The target is the UPF0125 protein C41B8_12195 from Salinisphaera, or possibly one domain of it. Its site combines a helical surface with neighbouring strands, and the binder is a nanobody (VHH).

Target sequence: MSEQPSKRVEVVFALPGRCWRENVSVPVDADAQAVAEASGLAMVCREATGRGPAAYGVYGRKINAADVVGDGQRLELYRPLTVDPRERRRRRTEKT

Starting nanobody: QVQLAESGGGLVQAGGSLRLSCAASGRTSDTPGVGWFRQAPGKERDFVAGITRSGRDTYYADSVKGRFTITRDNYKNTLYLQMDSLKPEDTAVYYCKGLSEEEGSEEGSLVWGQGTLVTVSS

Co-folded model of the target and the binder:
Amino acid sequence: MSEQPSKRVEVVFALPGRCWRENVSVPVDADAQAVAEASGLAMVCREATGRGPAAYGVYGRKINAADVVGDGQRLELYRPLTVDPRERRRRRTEKT
Amino acid sequence: QVQLAESGGGLVQAGGSLRLSCAASGRTSDTPGVGWFRQAPGKERDFVAGITRSGRDTYYADSVKGRFTITRDNYKNTLYLQMDSLKPEDTAVYYCKGLSEEEGSEEGSLVWGQGTLVTVSS
């Protein structure tokens, strides 16, 4: 059965001194959050900061996690501002 | 260069179980550490499960929560995916994905394994 229509999106995630780029093929209706997850860069963000991306952007414009990203666009993942160590520690404790 | 090798796929009846392994080899200072993805026939590759390098935090796609368990053995540089209560919709090629982190490089990269086929028959 059926192929879903798809799109290609470049996903980027940056930290001081490090940058990841991944091209990903996703269903055309995939929103920013789904694209970030499919790229693996949402996991890179979790590994690096203890939290998922705080925000998303397309060519310098902020978009919502639920906004659909266009075919051929570049999705930017913004790291969280890590000003709440209690939140990061609580999440880790709950997973043990 | 890091190379990832998945194994453990095969044909299984619905309700059955499989355990996938992803072993890292080659030059790396780090263990493989992002997780598992799958691509079903006619669909795009999708996230299944992730685990941090410390092994303390795990993440699952909603469709597999309660049925799949991701673990890692940092001594062996191996990720595992235990798949229980398998359904026909779990049929896919399963890929592990890892970070390739080379000291002194500004650009990180993700590496994919070759994939292992899981077929769940009804």

Every structure and every judgement of binding here comes from computation, not experiment. Residues are numbered sequentially along each chain, without an antibody numbering scheme.

In the starting model, the binder's Val34 (CDR1), Arg53 and Tyr59 (CDR2) face the target helix bearing Met43, Arg46 and Glu47. CDR3 meets the target strand at Cys19, Trp20 and Glu22. From the framework, Phe37 and Phe47 rest against the target around Glu37 and Ala38, while Glu44 hydrogen-bonds to target Ser6 and Ser25. Each variant is made from, and compared with, the best design so far, called the parent.

The first variant, D57W in CDR2, ranks far lower than the starting design. Asp57 has no consistent contact with the target, yet with tryptophan the complex can no longer be modelled with confidence. The bulky ring may be hard to accommodate, although no specific contact explains the loss.

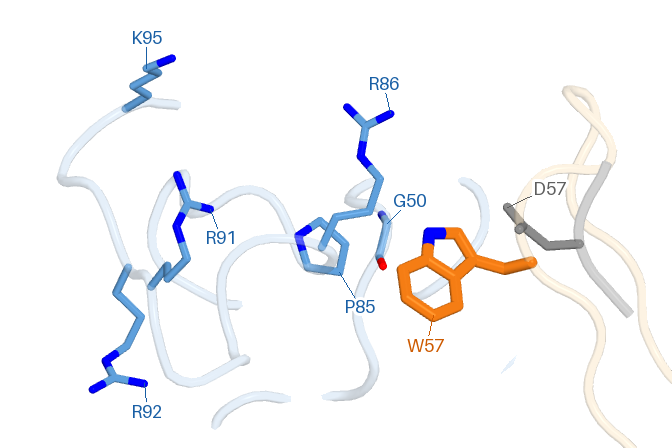
D57W is shown with the old side chain in gray, the new one in orange, and target residues including Gly50, Pro85 and Arg86 in blue. Each close-up shows one of several predicted models, with close polar atoms joined by dashes; the text follows the consensus of the predictions, so the two can differ.

With V34I in CDR1, predicted affinity rises, and this variant becomes the parent. Valine sits against target Met43, whereas isoleucine lightly brushes both Met43 and Val44. The extra methyl group may suit this hydrophobic patch, but such faint contacts do not establish the reason.

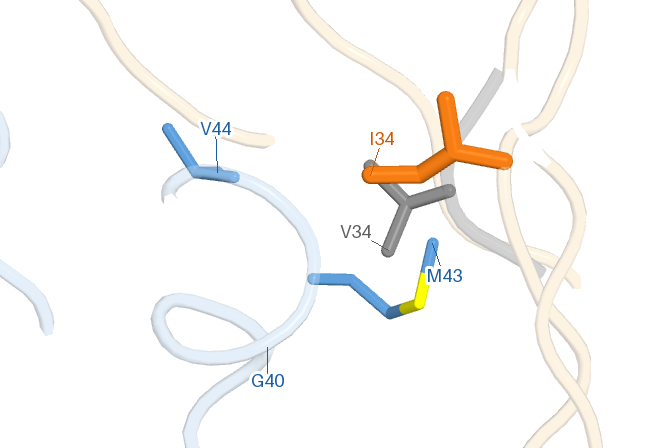
V34I is shown beside target Gly40, Met43 and Val44.

The CDR3 change K97R is expected to enhance affinity and is carried forward. In the parent, Lys97 only grazes target Glu22 and Ser39. Arginine forms a salt bridge with Glu22 and a hydrogen bond to the Ser39 backbone, interactions that lysine makes in the starting model. Its longer reach and several donor groups plausibly help it span both partners.

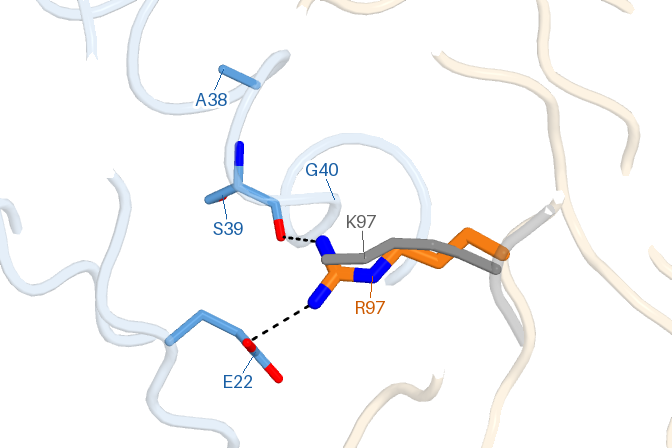
K97R appears with target Glu22, Ala38, Ser39 and Gly40.

G108E, also in CDR3, is inferior by the score. Gly108 makes a backbone hydrogen bond to the backbone of target Cys19. Glutamate gives up that bond and only skims target Arg18 and Trp20, which is probably too little compensation.

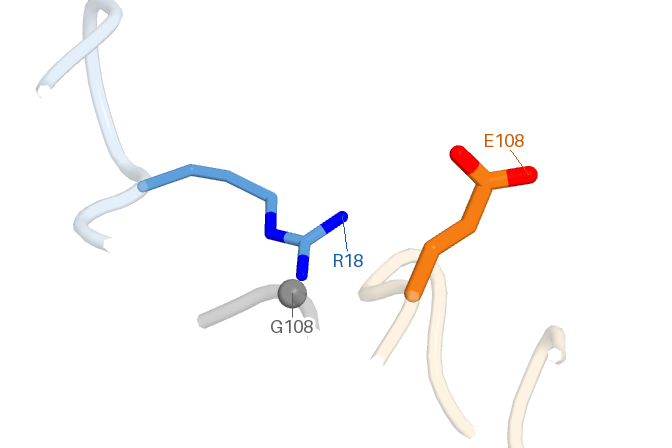
G108E is shown near target Arg18, with the old binder laid onto the new pose.

Combining E106P and L110F in CDR3 makes predicted affinity fall sharply. Pro106 retains the backbone bond to target Cys19. Phe110 gains contact with target Trp20 and Leu41, but loses leucine's contact with Gly40 and its backbone hydrogen bond to Glu22. The whole binder shifts, and its framework lets go of target Ala38 and Ser6. Either a stiffer loop or the larger ring could be responsible.

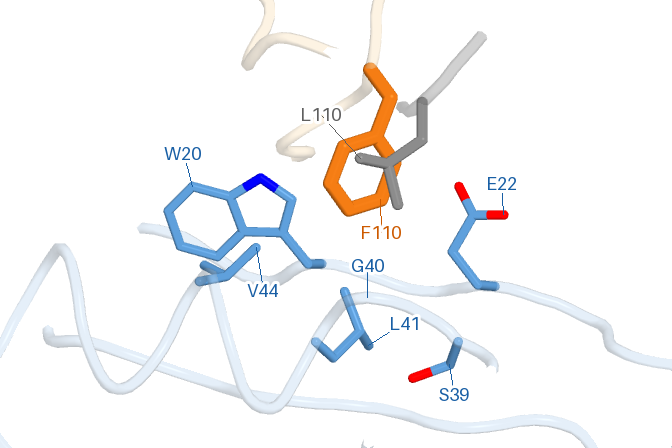
L110F is drawn among target residues including Trp20, Glu22, Leu41 and Val44.

S109A leaves the ranking essentially unchanged and is not retained. This CDR3 serine has only marginal contact with target Trp20 and Glu22, and alanine keeps a similar touch on Trp20. The hydroxyl therefore seems to contribute little.

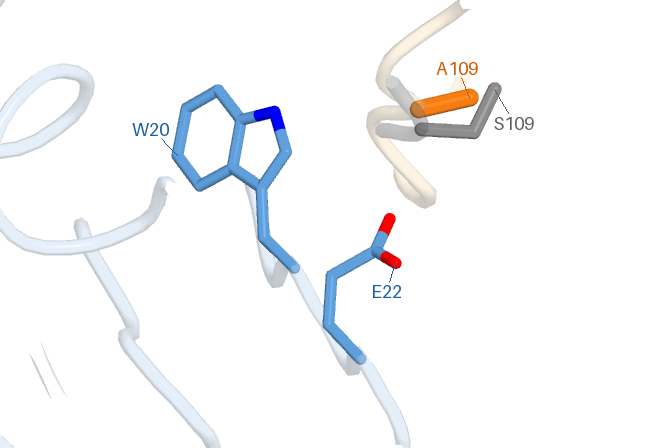
S109A is shown with target Trp20 and Glu22.

The variant carrying P32Y in CDR1 and T52I in CDR2 is superior by the score and becomes the parent. Where proline has no stable contact, Tyr32 lies against target Glu47 and hydrogen-bonds to it. Ile52 turns threonine's glancing contacts into packing against target Arg46 and Glu47, presumably along their aliphatic stems. Binder Leu99 also settles on target Trp20. Both changes add contact with the helix, so neither can be credited alone.

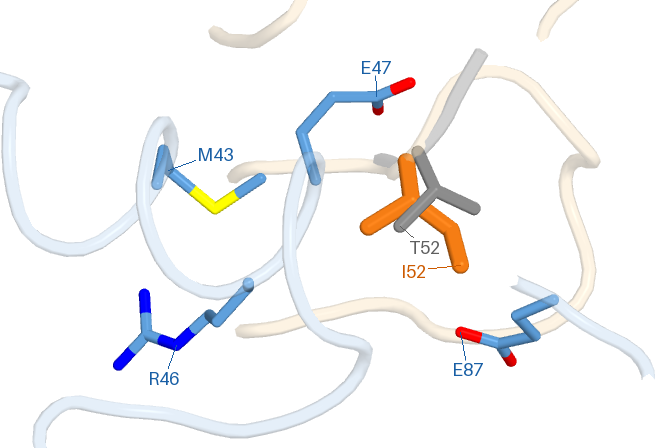
T52I appears with target Met43, Arg46, Glu47 and Glu87.

R97P with S105Q, both in CDR3, ranks about level with the parent, which is kept. Proline loses the salt bridge to target Glu22 and the bond to Ser39, while residue 105 remains peripheral near target Arg18. Meanwhile, binder Ile34 and Phe47 close onto target Met43, and binder Phe37 onto target Gly40. This packing may offset the loss, suggesting that the salt bridge is not indispensable.

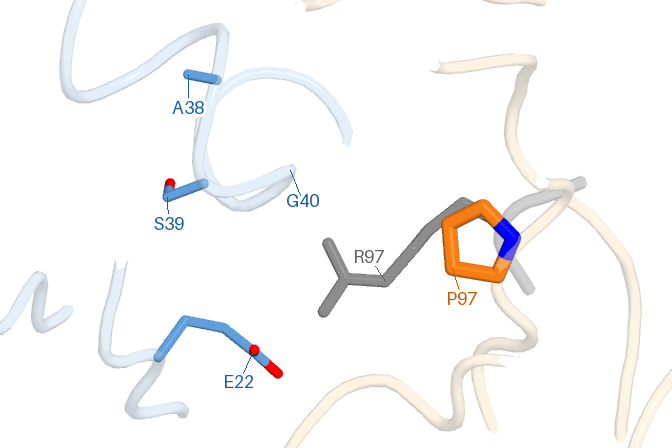
R97P is shown beside target Glu22, Ala38, Ser39 and Gly40.

Predicted affinity holds steady with L110M in CDR3, so leucine stays. Methionine preserves the packing against target Gly40 and Val44, though not against Glu22. A flexible hydrophobic side chain of similar size appears to be an adequate substitute.

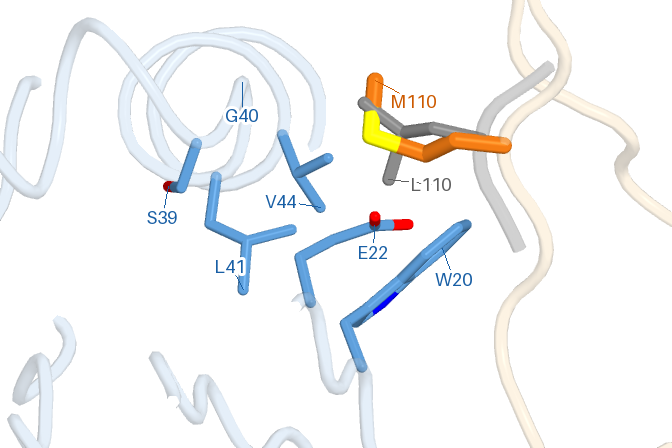
L110M is drawn with target residues including Glu22, Gly40 and Val44.

A variant with G50K in CDR2 and R97G in CDR3 is expected to be a much weaker binder. In the parent, binder Gly50 just reaches target Met43 and Arg97 engages target Glu22 and Ser39; the variant has no reliable placement. Lysine may crowd the helix, or glycine may loosen CDR3. Since the variant containing R97P holds its rank, losing arginine's contacts is unlikely to be the whole explanation.

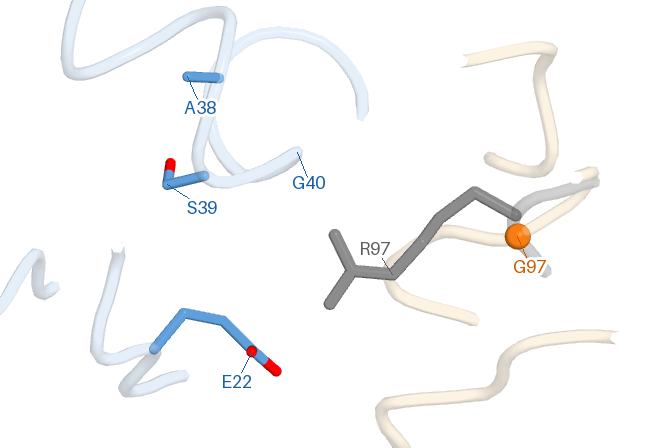
R97G is shown near target Glu22 and Ser39, with the variant laid onto the parent's pose.

I34V in CDR1 together with S109L in CDR3 ranks lower. Valine keeps a faint contact with target Met43 but loses the one with Gly40, and Leu109, like serine, merely brushes target Trp20. Binder Leu110 gains packing against target Trp20 and Leu41 without rescuing the variant. The result agrees with the earlier advantage of isoleucine, although S109L may also contribute.

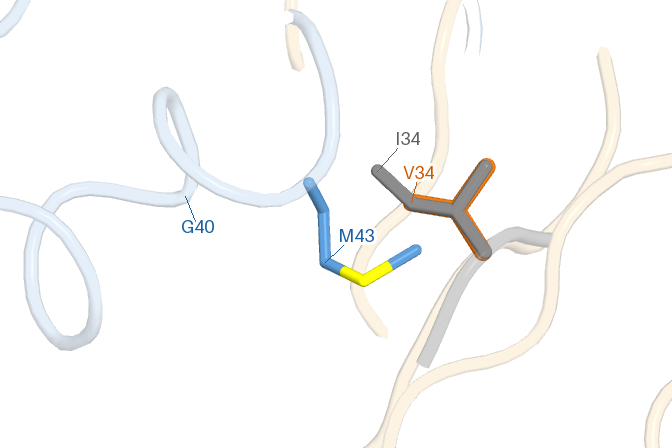
I34V appears beside target Gly40 and Met43.

Pairing I52G in CDR2 with E101W in CDR3 is expected to reduce affinity greatly. Glycine removes the side chain that lies on target Arg46 and Glu47, and tryptophan replaces a glutamate that scarcely reaches target Arg18. No trustworthy binding mode emerges, so lost packing and added bulk cannot be separated as causes.

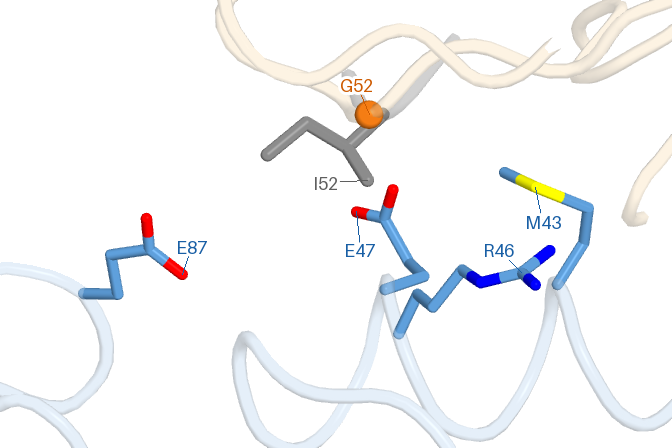
I52G is shown near target Met43, Arg46 and Glu47, with the variant superimposed on the parent's pose.

Y32F in CDR1 with G108R in CDR3 is comparable to the parent by the score, and neither change is adopted. Phe32 still rests on target Glu47 but cannot hydrogen-bond through its side chain. Arg108 loses the backbone bond to target Cys19 and instead lies against Arg18 and Trp20. That packing may supply the compensation that glutamate lacks at this position.

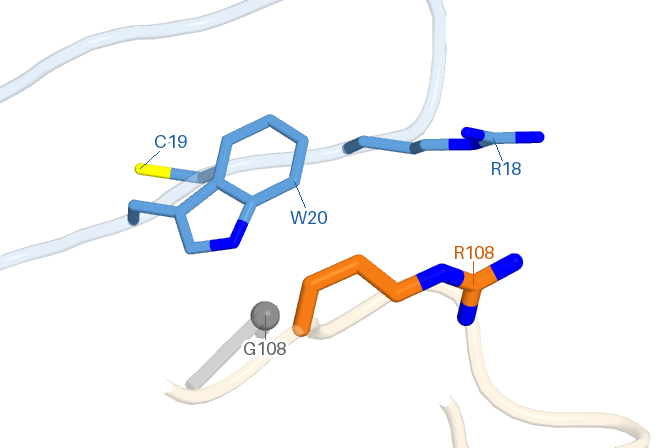
G108R is drawn with target Arg18, Cys19 and Trp20.

Predicted affinity falls with R97Y. The CDR3 tyrosine trades arginine's polar bonds to target Glu22 and Ser39 for packing against Gly40 and Met43. Binder Ile34, Phe37 and Phe47 gain the same contacts as in the Pro97 variant, but here Leu110 also parts from target Val44. The ring may thus disturb nearby packing in a way that proline does not.

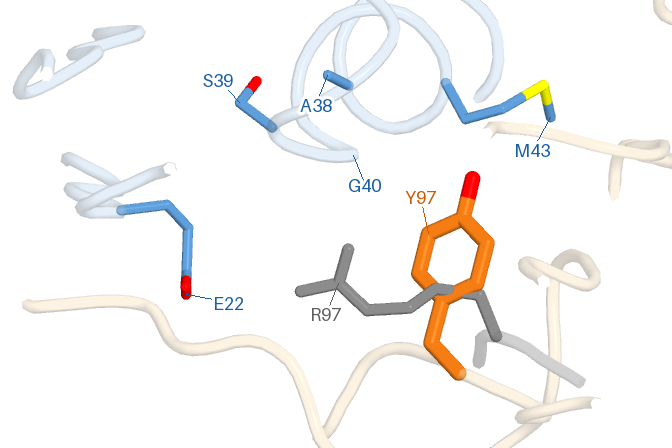
R97Y is shown among target residues including Glu22, Ser39, Gly40 and Met43.

The CDR1 change I34H is markedly inferior by the score. Histidine contacts target Met43 more fully than isoleucine does, and binder Leu110 gains target Leu41, so the contacts alone do not explain the result. One possibility is that burying a polar ring against this hydrophobic patch is costly.

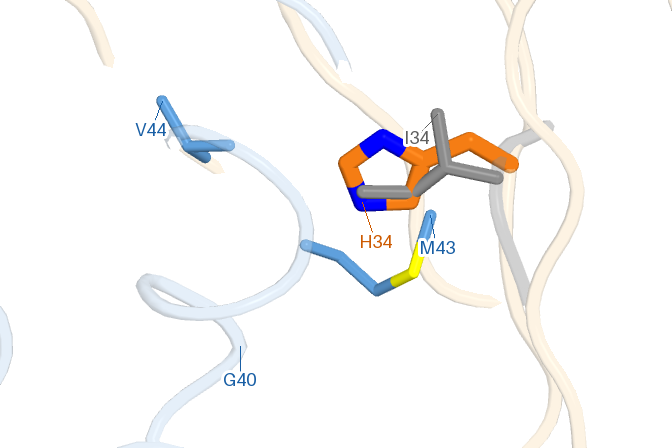
I34H appears with target Gly40, Met43 and Val44.

L99Y in CDR3 is expected to give a weaker binder. Both side chains lie against target Trp20, and binder Leu110 again picks up target Leu41. No lost contact accounts for the decline; the longer, more polar tyrosine may simply fit less well.

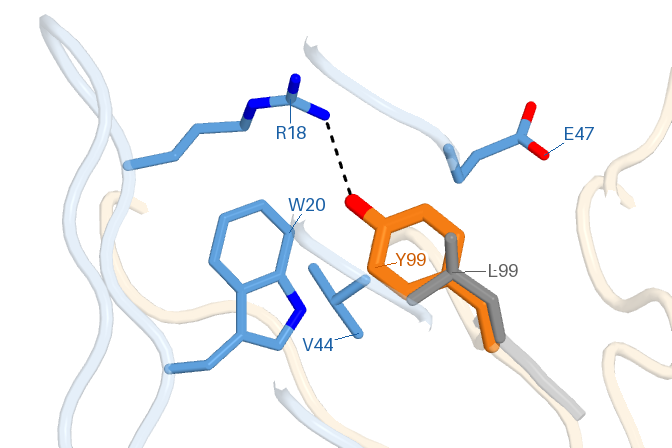
L99Y is shown with target Arg18, Trp20, Val44 and Glu47.

The combination of I34L in CDR1 and Y59S in CDR2 ranks below the parent. Leu34 packs against target Met43 and Glu47, but Ser59 keeps only a trace of tyrosine's contact with Arg46 and none with Met43. Binder Arg53 and Asp57 gain salt bridges to target Glu47 and Arg46, respectively, while binder Tyr32 and Glu44 lose hydrogen bonds to target Glu47 and Ser25. Removing the aromatic ring is a plausible cause, though it is not isolated.

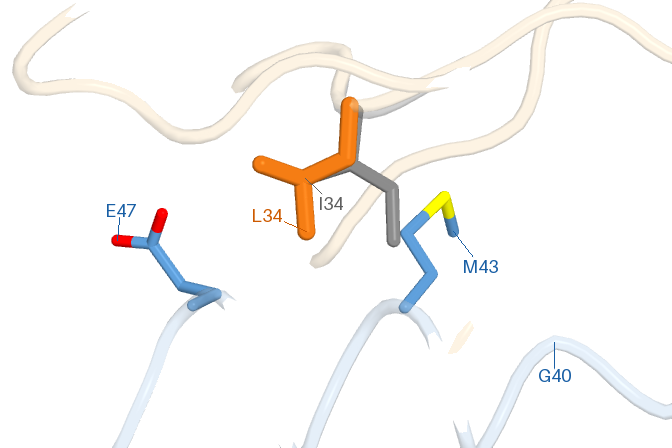
I34L is drawn beside target Gly40, Met43 and Glu47.

D57N in CDR2 makes no appreciable difference to predicted affinity, and the parent stands. Aspartate has no lasting contact, and asparagine only grazes the target's Gly50. Set beside D57W, this suggests that size matters more here than charge.

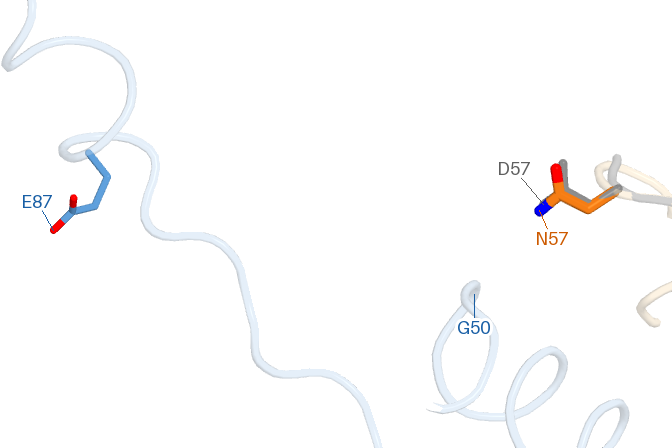
D57N is shown with target Gly50 and Glu87.

The best design overall carries P32Y, V34I, T52I and K97R. It ranks far higher than the starting nanobody, and its interface is predicted with confidence.

Final sequence: QVQLAESGGGLVQAGGSLRLSCAASGRTSDTYGIGWFRQAPGKERDFVAGIIRSGRDTYYADSVKGRFTITRDNYKNTLYLQMDSLKPEDTAVYYCRGLSEEEGSEEGSLVWGQGTLVTVSS

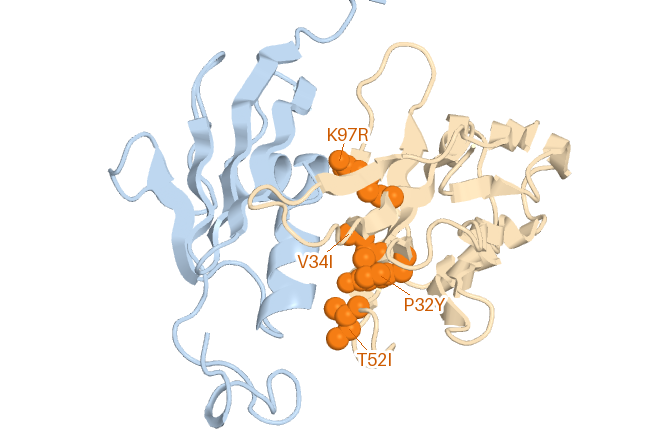
The final complex is shown with the target in pale blue, the binder in pale orange, and the side chains that differ from the start as orange spheres.

Along the target helix, the predictions favor hydrophobic and aromatic cover for Met43, Arg46 and Glu47. Isoleucine is the preferred residue tried at binder position 34, accompanied by Ile52, Tyr59 and a ring at 32, whose hydroxyl may be dispensable. The evidence for those last three positions comes only from paired changes. Framework Phe37, Glu44 and Phe47 also carry the modelled interface, but no substitutes are tested.

Along the target strand, the favored CDR3 pairs its backbone with target Cys19 through Glu106 and Gly108, and bridges Glu107 to target Arg21. It places Leu99 on target Trp20, and leucine or methionine at 110 against target Gly40 and Val44. Arginine at 97, reaching target Glu22 and Ser39, outranks lysine and tyrosine, although a variant with proline there keeps pace.

The predictions disfavor histidine at binder position 34 and tryptophan at 57 most strongly among single changes, followed by tyrosine at 97 or 99 and glutamate at 108. The pairs E106P with L110F, G50K with R97G, and I52G with E101W also fare very poorly. Several lower-ranked variants gain new contacts, so an added contact is worth judging by its chemistry and by what it displaces.